User: The target is carboxymuconolactone decarboxylase, from bacteria.

Target sequence: MAIAGTQAARRKPMAENDELRDKALEVMVQLFGGGVKGEAMPARELAPEFFELASTFCFGGFWARPGLDLRSRSLCTVAQLAALGRSDELKIHLQGALNLGVSREELLEVLMQTSQYTGIPAAVAALNAAAEVLAPA

Starting nanobody, numbered sequentially along the chain: QVQLVESGGGLVQPGGSLRLSCAASGFTLGEYEMYWVRQAPGKGPEWLSHMGAFFDTTKYTDSVKGRFTISRDNAKNTLYLQMNSLKPDDTAVYYCVALTPGKRRKYYWGQGTQVTVSS

Structure prediction before any mutation:
Amino acid sequence: MAIAGTQAARRKPMAENDELRDKALEVMVQLFGGGVKGEAMPARELAPEFFELASTFCFGGFWARPGLDLRSRSLCTVAQLAALGRSDELKIHLQGALNLGVSREELLEVLMQTSQYTGIPAAVAALNAAAEVLAPA
Amino acid sequence: QVQLVESGGGLVQPGGSLRLSCAASGFTLGEYEMYWVRQAPGKGPEWLSHMGAFFDTTKYTDSVKGRFTISRDNAKNTLYLQMNSLKPDDTAVYYCVALTPGKRRKYYWGQGTQVTVSS
Repeated sequence: MAIAGTQAARRKPMAENDELRDKALEVMVQLFGGGVKGEAMPARELAPEFFELASTFCFGGFWARPGLDLRSRSLCTVAQLAALGRSDELKIHLQGALNLGVSREELLEVLMQTSQYTGIPAAVAALNAAAEVLAPA
Repeated sequence: QVQLVESGGGLVQPGGSLRLSCAASGFTLGEYEMYWVRQAPGKGPEWLSHMGAFFDTTKYTDSVKGRFTISRDNAKNTLYLQMNSLKPDDTAVYYCVALTPGKRRKYYWGQGTQVTVSS
């Protein structure tokens, strides 16, 4: 009983021709699989089609590229979000990095290092925002 | 061990409503491509609705669009199908189907729940 249905057949189940979305989902499973506790973004529920397109573009278009491994891309992403002051996204990606096997200590080093070009107050703000995810056991 | 258990089927009059539930265990339901599929006697399976893995996007086949609503409650690990304005042609066994996301394509099927729409 594993026959694709009418809707799936018309659009093909998850688009056999939608390689970018498949690549994005493979990345997202690694970052967010296993019941990630990070805050769900309300914008995702408000504008679900936008969120799917944006996620497909980012994760399928860039994270899935072979020239840099997922762990390294995650560290870059954490640094970018910290530098930009994107607290909600930072918390999500800190948990994503932990899921990839990045240590708490490594993430703290990344956050502290952002101070070199973003300034100490910005790094402190990122650490304060990160406390929810990186609190000591 | 992935399991899907549908419930909420039954006998209903034309124009009535039912809400089907699909309780998932052994996996996080929101991380899988989720579908509702029905099979009427003597007909092939009809894939009615889809909710994307990690997304809240939904899609519907034309025959149910506007009448049926797929939704997910992540806290209860449960998928729903709200069926309104039911017609005799909606009589079928309804299945909840989970598909692994990405390139690994493995389908998991529930046992089905019967919906009968008749006077």

Model: All structures here, and all verdicts on whether binding rises, falls or holds, are computed rather than measured.

User: Would ordering K59H+R105N give me a better binder? Lys59 in CDR2 has no stable target contact, and Arg105 in CDR3 forms a salt bridge with target Asp22.

Model: No, it is predicted to be far worse, so the starting design remains the incumbent. No reliable binding pose emerges. Asparagine cannot replace the charge facing Asp22, a plausible cause, though His59 may contribute.

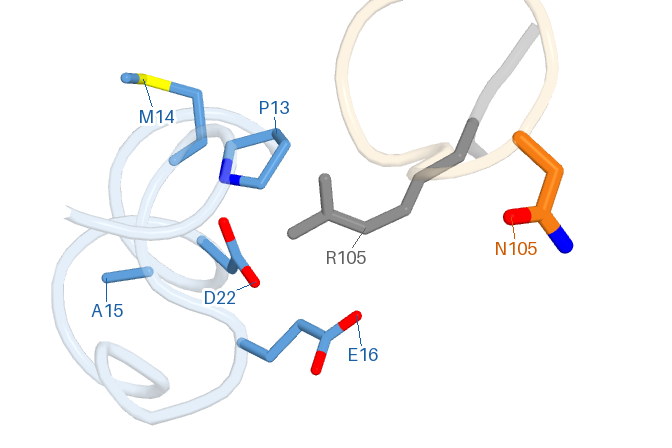
R105N overlaid on the earlier pose near target Met14 and Asp22, with the old side chain gray, the new one orange and target residues blue. Throughout, dashed lines are the polar contacts of just the one model drawn; the text follows the consensus of the predictions, so the two can differ.

User: Would you expect F55R+T57R to loosen the hold? In CDR2, Phe55 rests against target Leu25, Met28, Phe51, Glu52 and Ser55. Thr57 meets target Pro48, Glu49 and Glu52, hydrogen-bonding to the last.

Model: Yes, the predicted hold loosens greatly, leaving no dependable pose. Despite the nearby glutamates, long charged side chains probably suit neither Phe55's largely hydrophobic site nor Thr57's close fit.

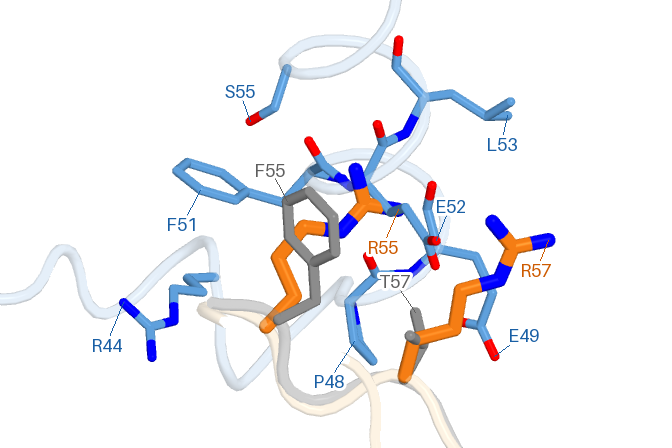
F55R+T57R overlaid on the earlier pose, with target Pro48, Phe51 and Glu52.

User: Should E31S+G102N help engagement? Glu31 in CDR1 lies against target Gly33 and hydrogen-bonds to the backbone of Gly34 and Gly35. Gly102 in CDR3 grazes target Asp22, Leu25 and Glu26.

Model: No, it is predicted to hinder engagement. Ser31 only brushes Gly33, and Asn102 only Glu26. Serine seems too short for the glycine loop's backbone, and new contacts elsewhere, including a hydrogen bond from binder Thr28 to Gly33, apparently do not compensate.

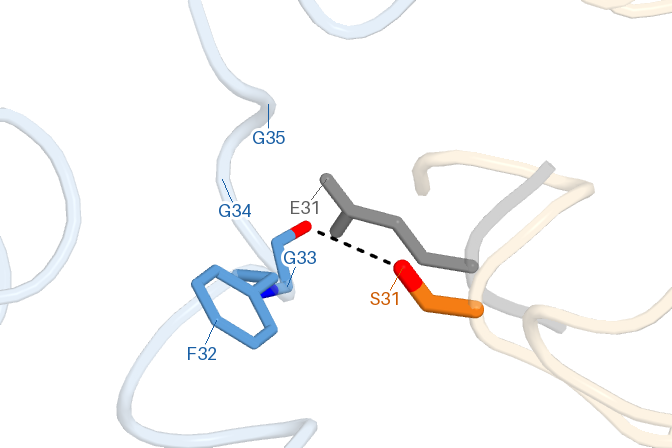
E31S beside target Gly33, Gly34 and Gly35.

User: Classify the effect of E31N+H50D on binding. Glu31 holds that glycine loop, and His50 in CDR2 sits against target Met14.

Model: Sharply decreased, by prediction, with no convincing pose. Asparagine is shorter than glutamate and uncharged, while aspartate puts a charge beside a hydrophobic methionine. Either could be responsible.

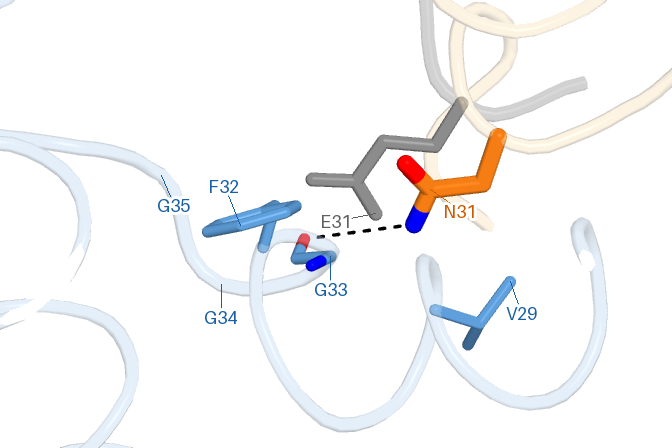
E31N with target Phe32 through Gly35.

User: Imagine the incumbent with F55Y+D56N. Phe55 occupies the hydrophobic site, and Asp56 in CDR2 makes a salt bridge with target Arg44, close to the like-charged Glu45. How would affinity compare?

Model: Predicted affinity is lower. Tyr55 keeps the phenylalanine's partners, but Asn56 merely skims target Arg44, Glu45 and Pro48. Binder Glu31 also loses its hydrogen bonds to the loop. The missing salt bridge may matter more than relief from Glu45, though tyrosine could share the blame.

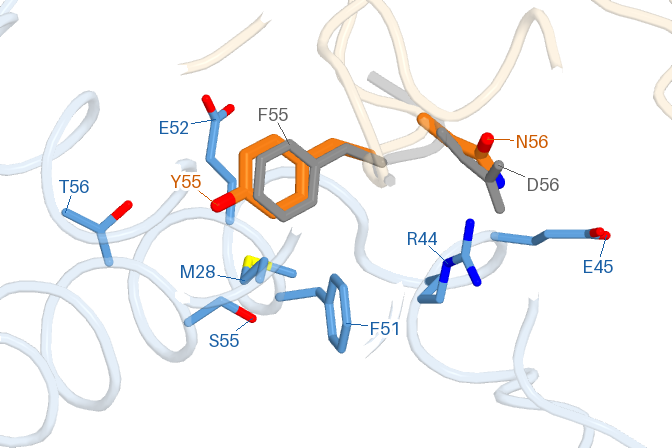
F55Y+D56N among target Met28, Arg44, Glu45 and Phe51.

User: Judge A53T+G102A: does binding drop? Ala53 in CDR2 lightly touches target Arg21 and Leu25, and Gly102 skirts the same helix.

Model: Yes, predicted binding drops steeply, and the model finds no settled pose. Both substitutions add bulk near the helix, so crowding is possible. Gly102 may also permit a backbone shape that other residues resist.

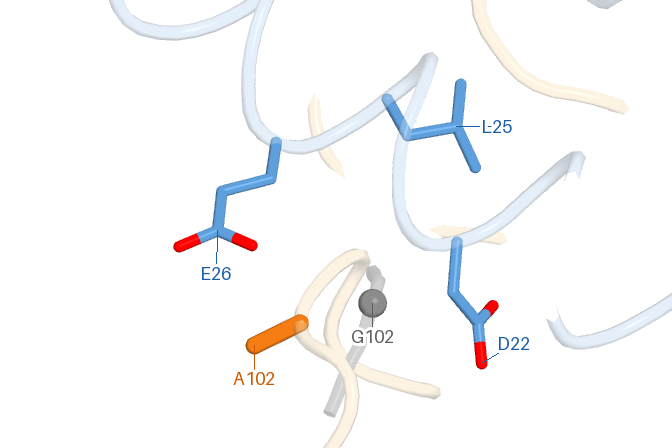
G102A near target Asp22, Leu25 and Glu26.

User: Would ordering L99E+R105K get me a better binder? Leu99 in CDR3 has no consistent target contact, and Arg105 pairs with target Asp22.

Model: Yes, a better one is predicted, and it becomes the incumbent. Glu99 forms a salt bridge with target Lys12, while Lys105 preserves the one with Asp22. Binder Tyr35 and framework Trp47 now also rest against Lys12. Securing that lysine plausibly explains the gain, although the substitutions are not tested separately.

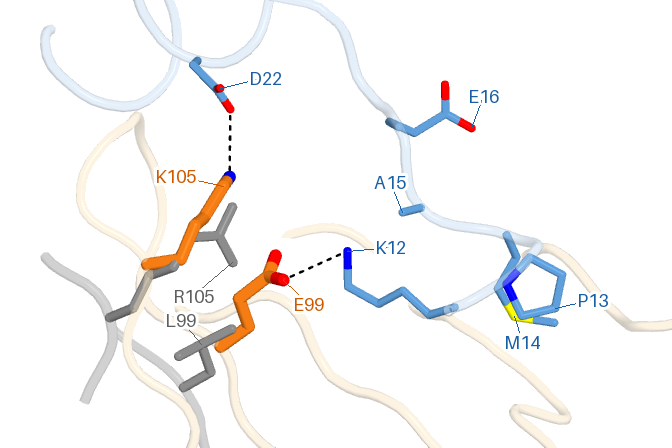
L99E+R105K with target Lys12 and Asp22.

User: Would F55N+Y107V loosen the hold? Phe55 still lies between target Leu25, Met28 and Phe51, and Tyr107 in CDR3 just reaches target Lys12.

Model: Yes, it is expected to loosen severely, with no trustworthy pose. A small polar asparagine probably leaves the hydrophobic site poorly filled. Val107's share is unknown.

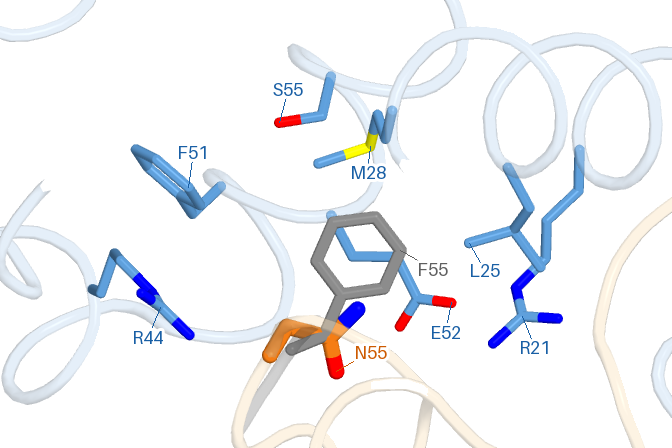
F55N overlaid on the earlier pose, with target Leu25, Met28 and Phe51.

User: Would F54D+Y107L help the binder engage? Phe54 in CDR2 contacts target Met28, Val29 and Phe32, and its backbone hydrogen-bonds to Arg44. Tyr107 grazes Lys12.

Model: No, modelled engagement suffers badly, and the pose becomes uncertain. Replacing a ring with a carboxylate on a hydrophobic patch is the likelier cause, since burying an unpaired charge is costly.

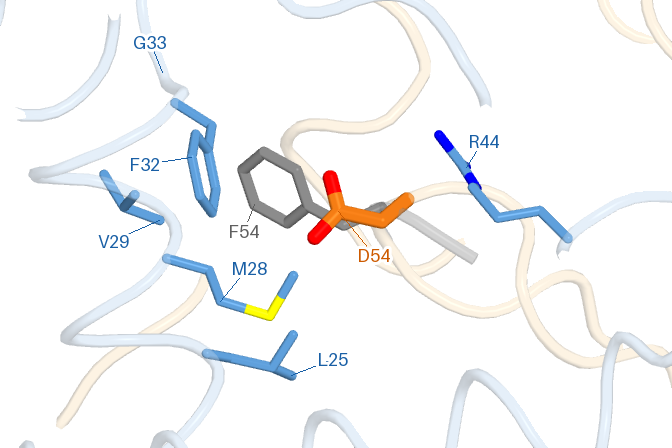
F54D overlaid on the earlier pose, with target Met28, Val29 and Phe32.

User: How would you classify T57I+Y107S? Thr57 hydrogen-bonds to target Glu52, and Tyr107 has its light contact with Lys12.

Model: Predicted binding is decreased. Ile57 still meets target Pro48, Glu49 and Glu52 but has no hydroxyl for the hydrogen bond, and Ser107 makes no lasting contact. Binder Phe54 loses Phe32, Phe55 loses Leu25, and Asp56 loses its salt bridge to Arg44. This suggests that Thr57 helps seat all of CDR2.

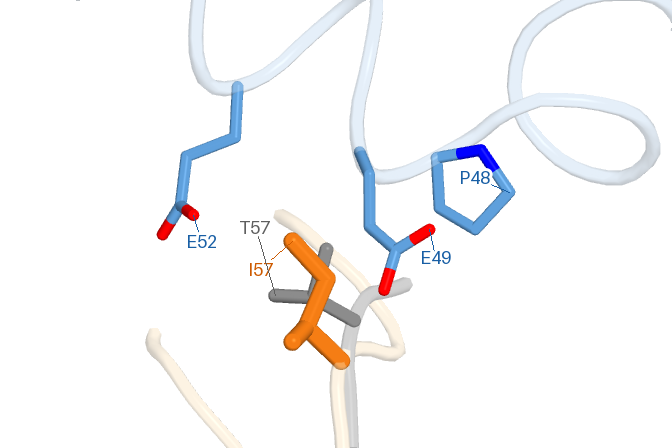
T57I beside target Pro48, Glu49 and Glu52.

User: Suppose the incumbent carries F55L+G102R, replacing the ring in the hydrophobic site and the glycine beside target Asp22, Leu25 and Glu26. How does affinity compare?

Model: Computed affinity is much lower, and no credible pose is found. Leucine is hydrophobic but may not fill the space as a flat ring does. Arginine could complement the acidic neighbors, yet position 102 may have no room for it.

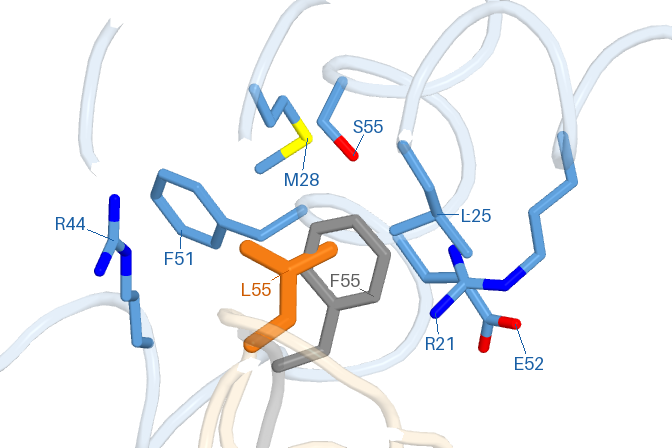
F55L with target Leu25, Met28 and Phe51.

User: Does binding drop with T57N+E99P? Thr57 bonds to target Glu52, and Glu99 pairs with target Lys12.

Model: Yes, it falls heavily in the prediction, without a reliable pose. Proline removes the salt bridge and may distort CDR3. Asparagine is polar but may not reproduce threonine's geometry.

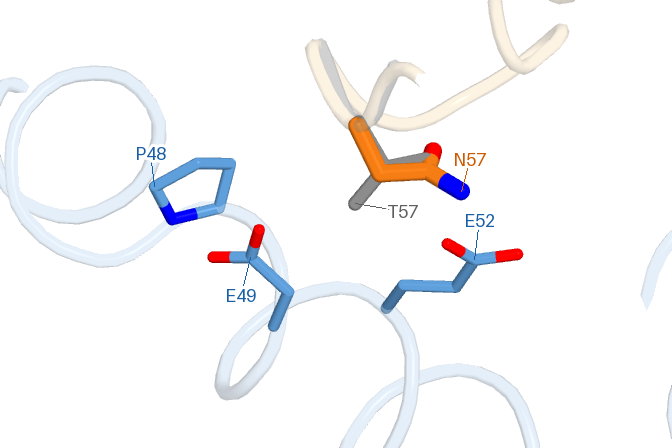
T57N overlaid on the earlier pose, with target Pro48, Glu49 and Glu52.

User: Would ordering K59R+K103R give me a better binder? Lys59 now rests on target Met14, and Lys103 in CDR3 hydrogen-bonds to target Glu26 through its backbone.

Model: Yes, it is predicted to bind better and takes over as incumbent. Arg59 stays on Met14. Arg103 keeps the backbone bond, lies along target Asp22, Lys23 and Glu26, and adds a salt bridge with Glu26. That broader contact probably outweighs the like charge of Lys23, though Arg59 may help too.

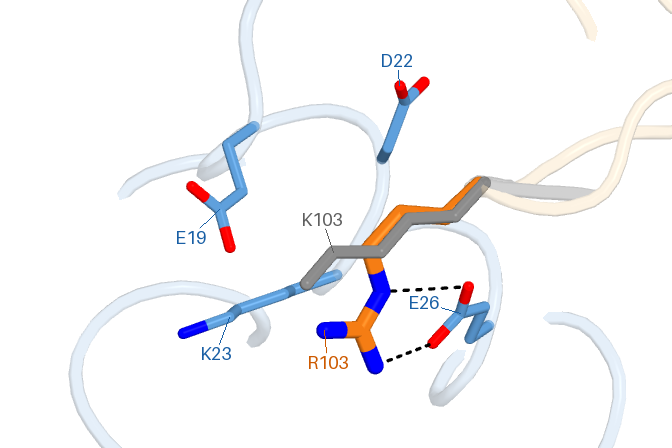
K103R with target Asp22, Lys23 and Glu26.

User: Would you expect T28Y+Y107N to loosen the hold? Thr28 in CDR1 has no persistent target contact. In this incumbent, Tyr107 hydrogen-bonds to target Lys12 and, backbone to backbone, to Gly5.

Model: No, the predicted hold tightens, making this the incumbent. Tyr28 lies against target Gly34 and Gly35, whereas Asn107 gives up those hydrogen bonds and only brushes Lys12. Glycines leave backbone exposed for a ring to cover, so Tyr28 is the likelier source of the gain.

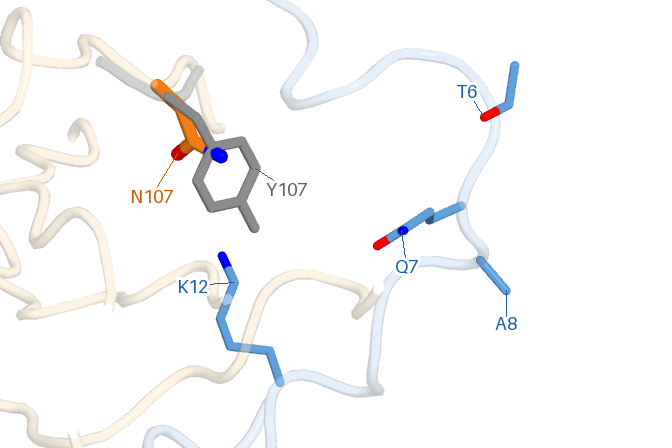
Y107N near target Thr6, Gln7, Ala8 and Lys12.

User: Should E31K+G102F help engagement? Glu31 still bonds to the target's glycine loop, and Gly102 still grazes Asp22, Leu25 and Glu26.

Model: No, it should hinder engagement greatly, and the model yields no firm pose. Lysine cannot accept hydrogen bonds from backbone amides as glutamate can, and phenylalanine probably crowds the helix.

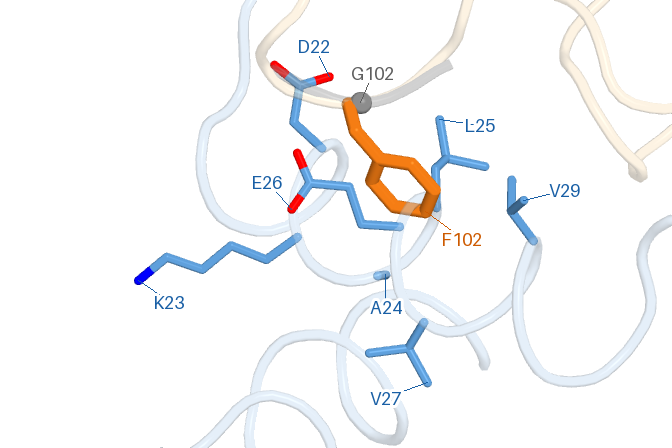
G102F overlaid on the earlier pose, with target Asp22, Leu25 and Glu26.

User: Classify E31M+Y35T. Glu31 holds the backbone of target Gly34 and Gly35, while binder Tyr35 in CDR1 contacts target Lys12, Met14 and Ala15.

Model: Strongly decreased, as modelled, with no dependable pose. Methionine offers length without the carboxylate, and threonine is much smaller than tyrosine, so two separate contact areas may weaken together.

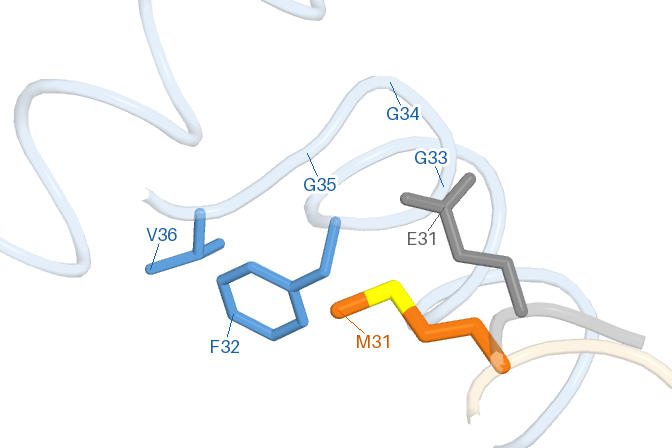
E31M beside target Gly33, Gly34 and Gly35.

User: Imagine F54I+R103K. Phe54 covers target Met28, Val29, Phe32 and Gly33, with a backbone bond to Arg44. Arg103 lies along the helix, paired with target Glu26. How would affinity compare?

Model: Predicted affinity is far lower. Ile54 keeps the Arg44 bond but contacts only Leu25 and Met28 otherwise, and Lys103 retains just its backbone bond to Glu26. Binder Glu31 loses its loop hydrogen bonds, and Tyr28 loses Gly35. The ring and the arginine may both help hold the binder in register.

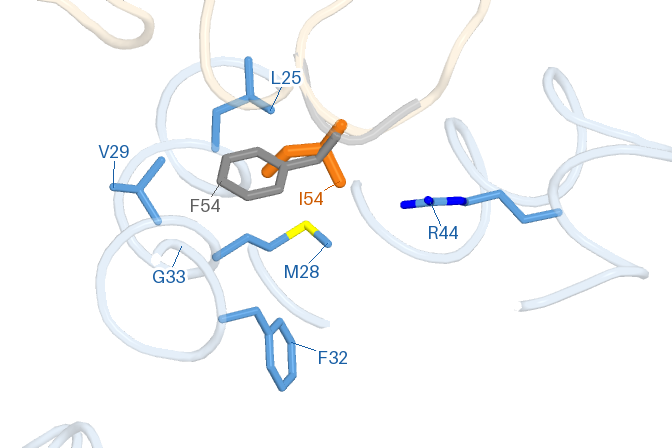
F54I among target Leu25, Met28, Val29 and Phe32.

User: Which design is best overall, and what does this target want?

Model: The best carries T28Y+K59R+L99E+K103R+R105K+Y107N. It is predicted to bind far better than the start, with a confidently modelled interface.

Final sequence: QVQLVESGGGLVQPGGSLRLSCAASGFYLGEYEMYWVRQAPGKGPEWLSHMGAFFDTTRYTDSVKGRFTISRDNAKNTLYLQMNSLKPDDTAVYYCVAETPGRRKKNYWGQGTQVTVSS

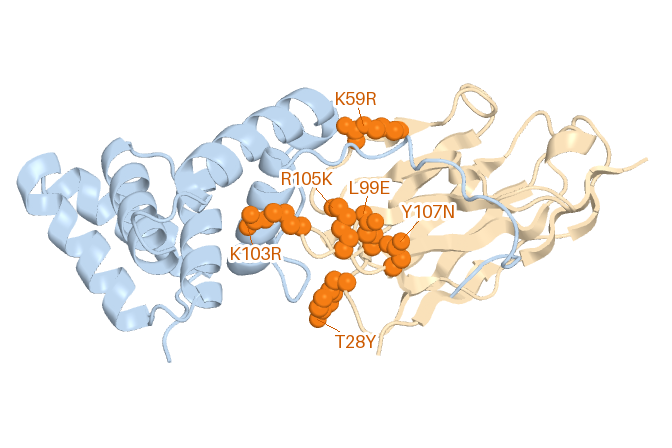
The final complex, with the target pale blue, the binder pale orange and side chains that differ from the start as orange spheres.

Because substitutions come in pairs, preferences at single positions are inferences. The predictions favor an aromatic core in CDR2: Phe54 on target Met28, Val29 and Phe32, and Phe55 on target Leu25, Met28 and Phe51. Beside it, they favor Thr57's hydroxyl for target Glu52 and Asp56's charge for target Arg44.

Around that core, they favor complementary charges. Binder Glu99 pairs with target Lys12, Glu33 with Arg21, Arg103 with Glu26 and Lys105 with Asp22. In the final model, binder Arg59 also pairs with Glu52. The target's glycine loop suits Glu31's carboxylate and Tyr28's ring, while its Lys12 to Ala15 stretch rests on binder Tyr35, Trp47 and His50.

The predictions argue against replacing either core phenylalanine, Glu31 or Thr57, removing salt bridges, or adding any side chain at Gly102.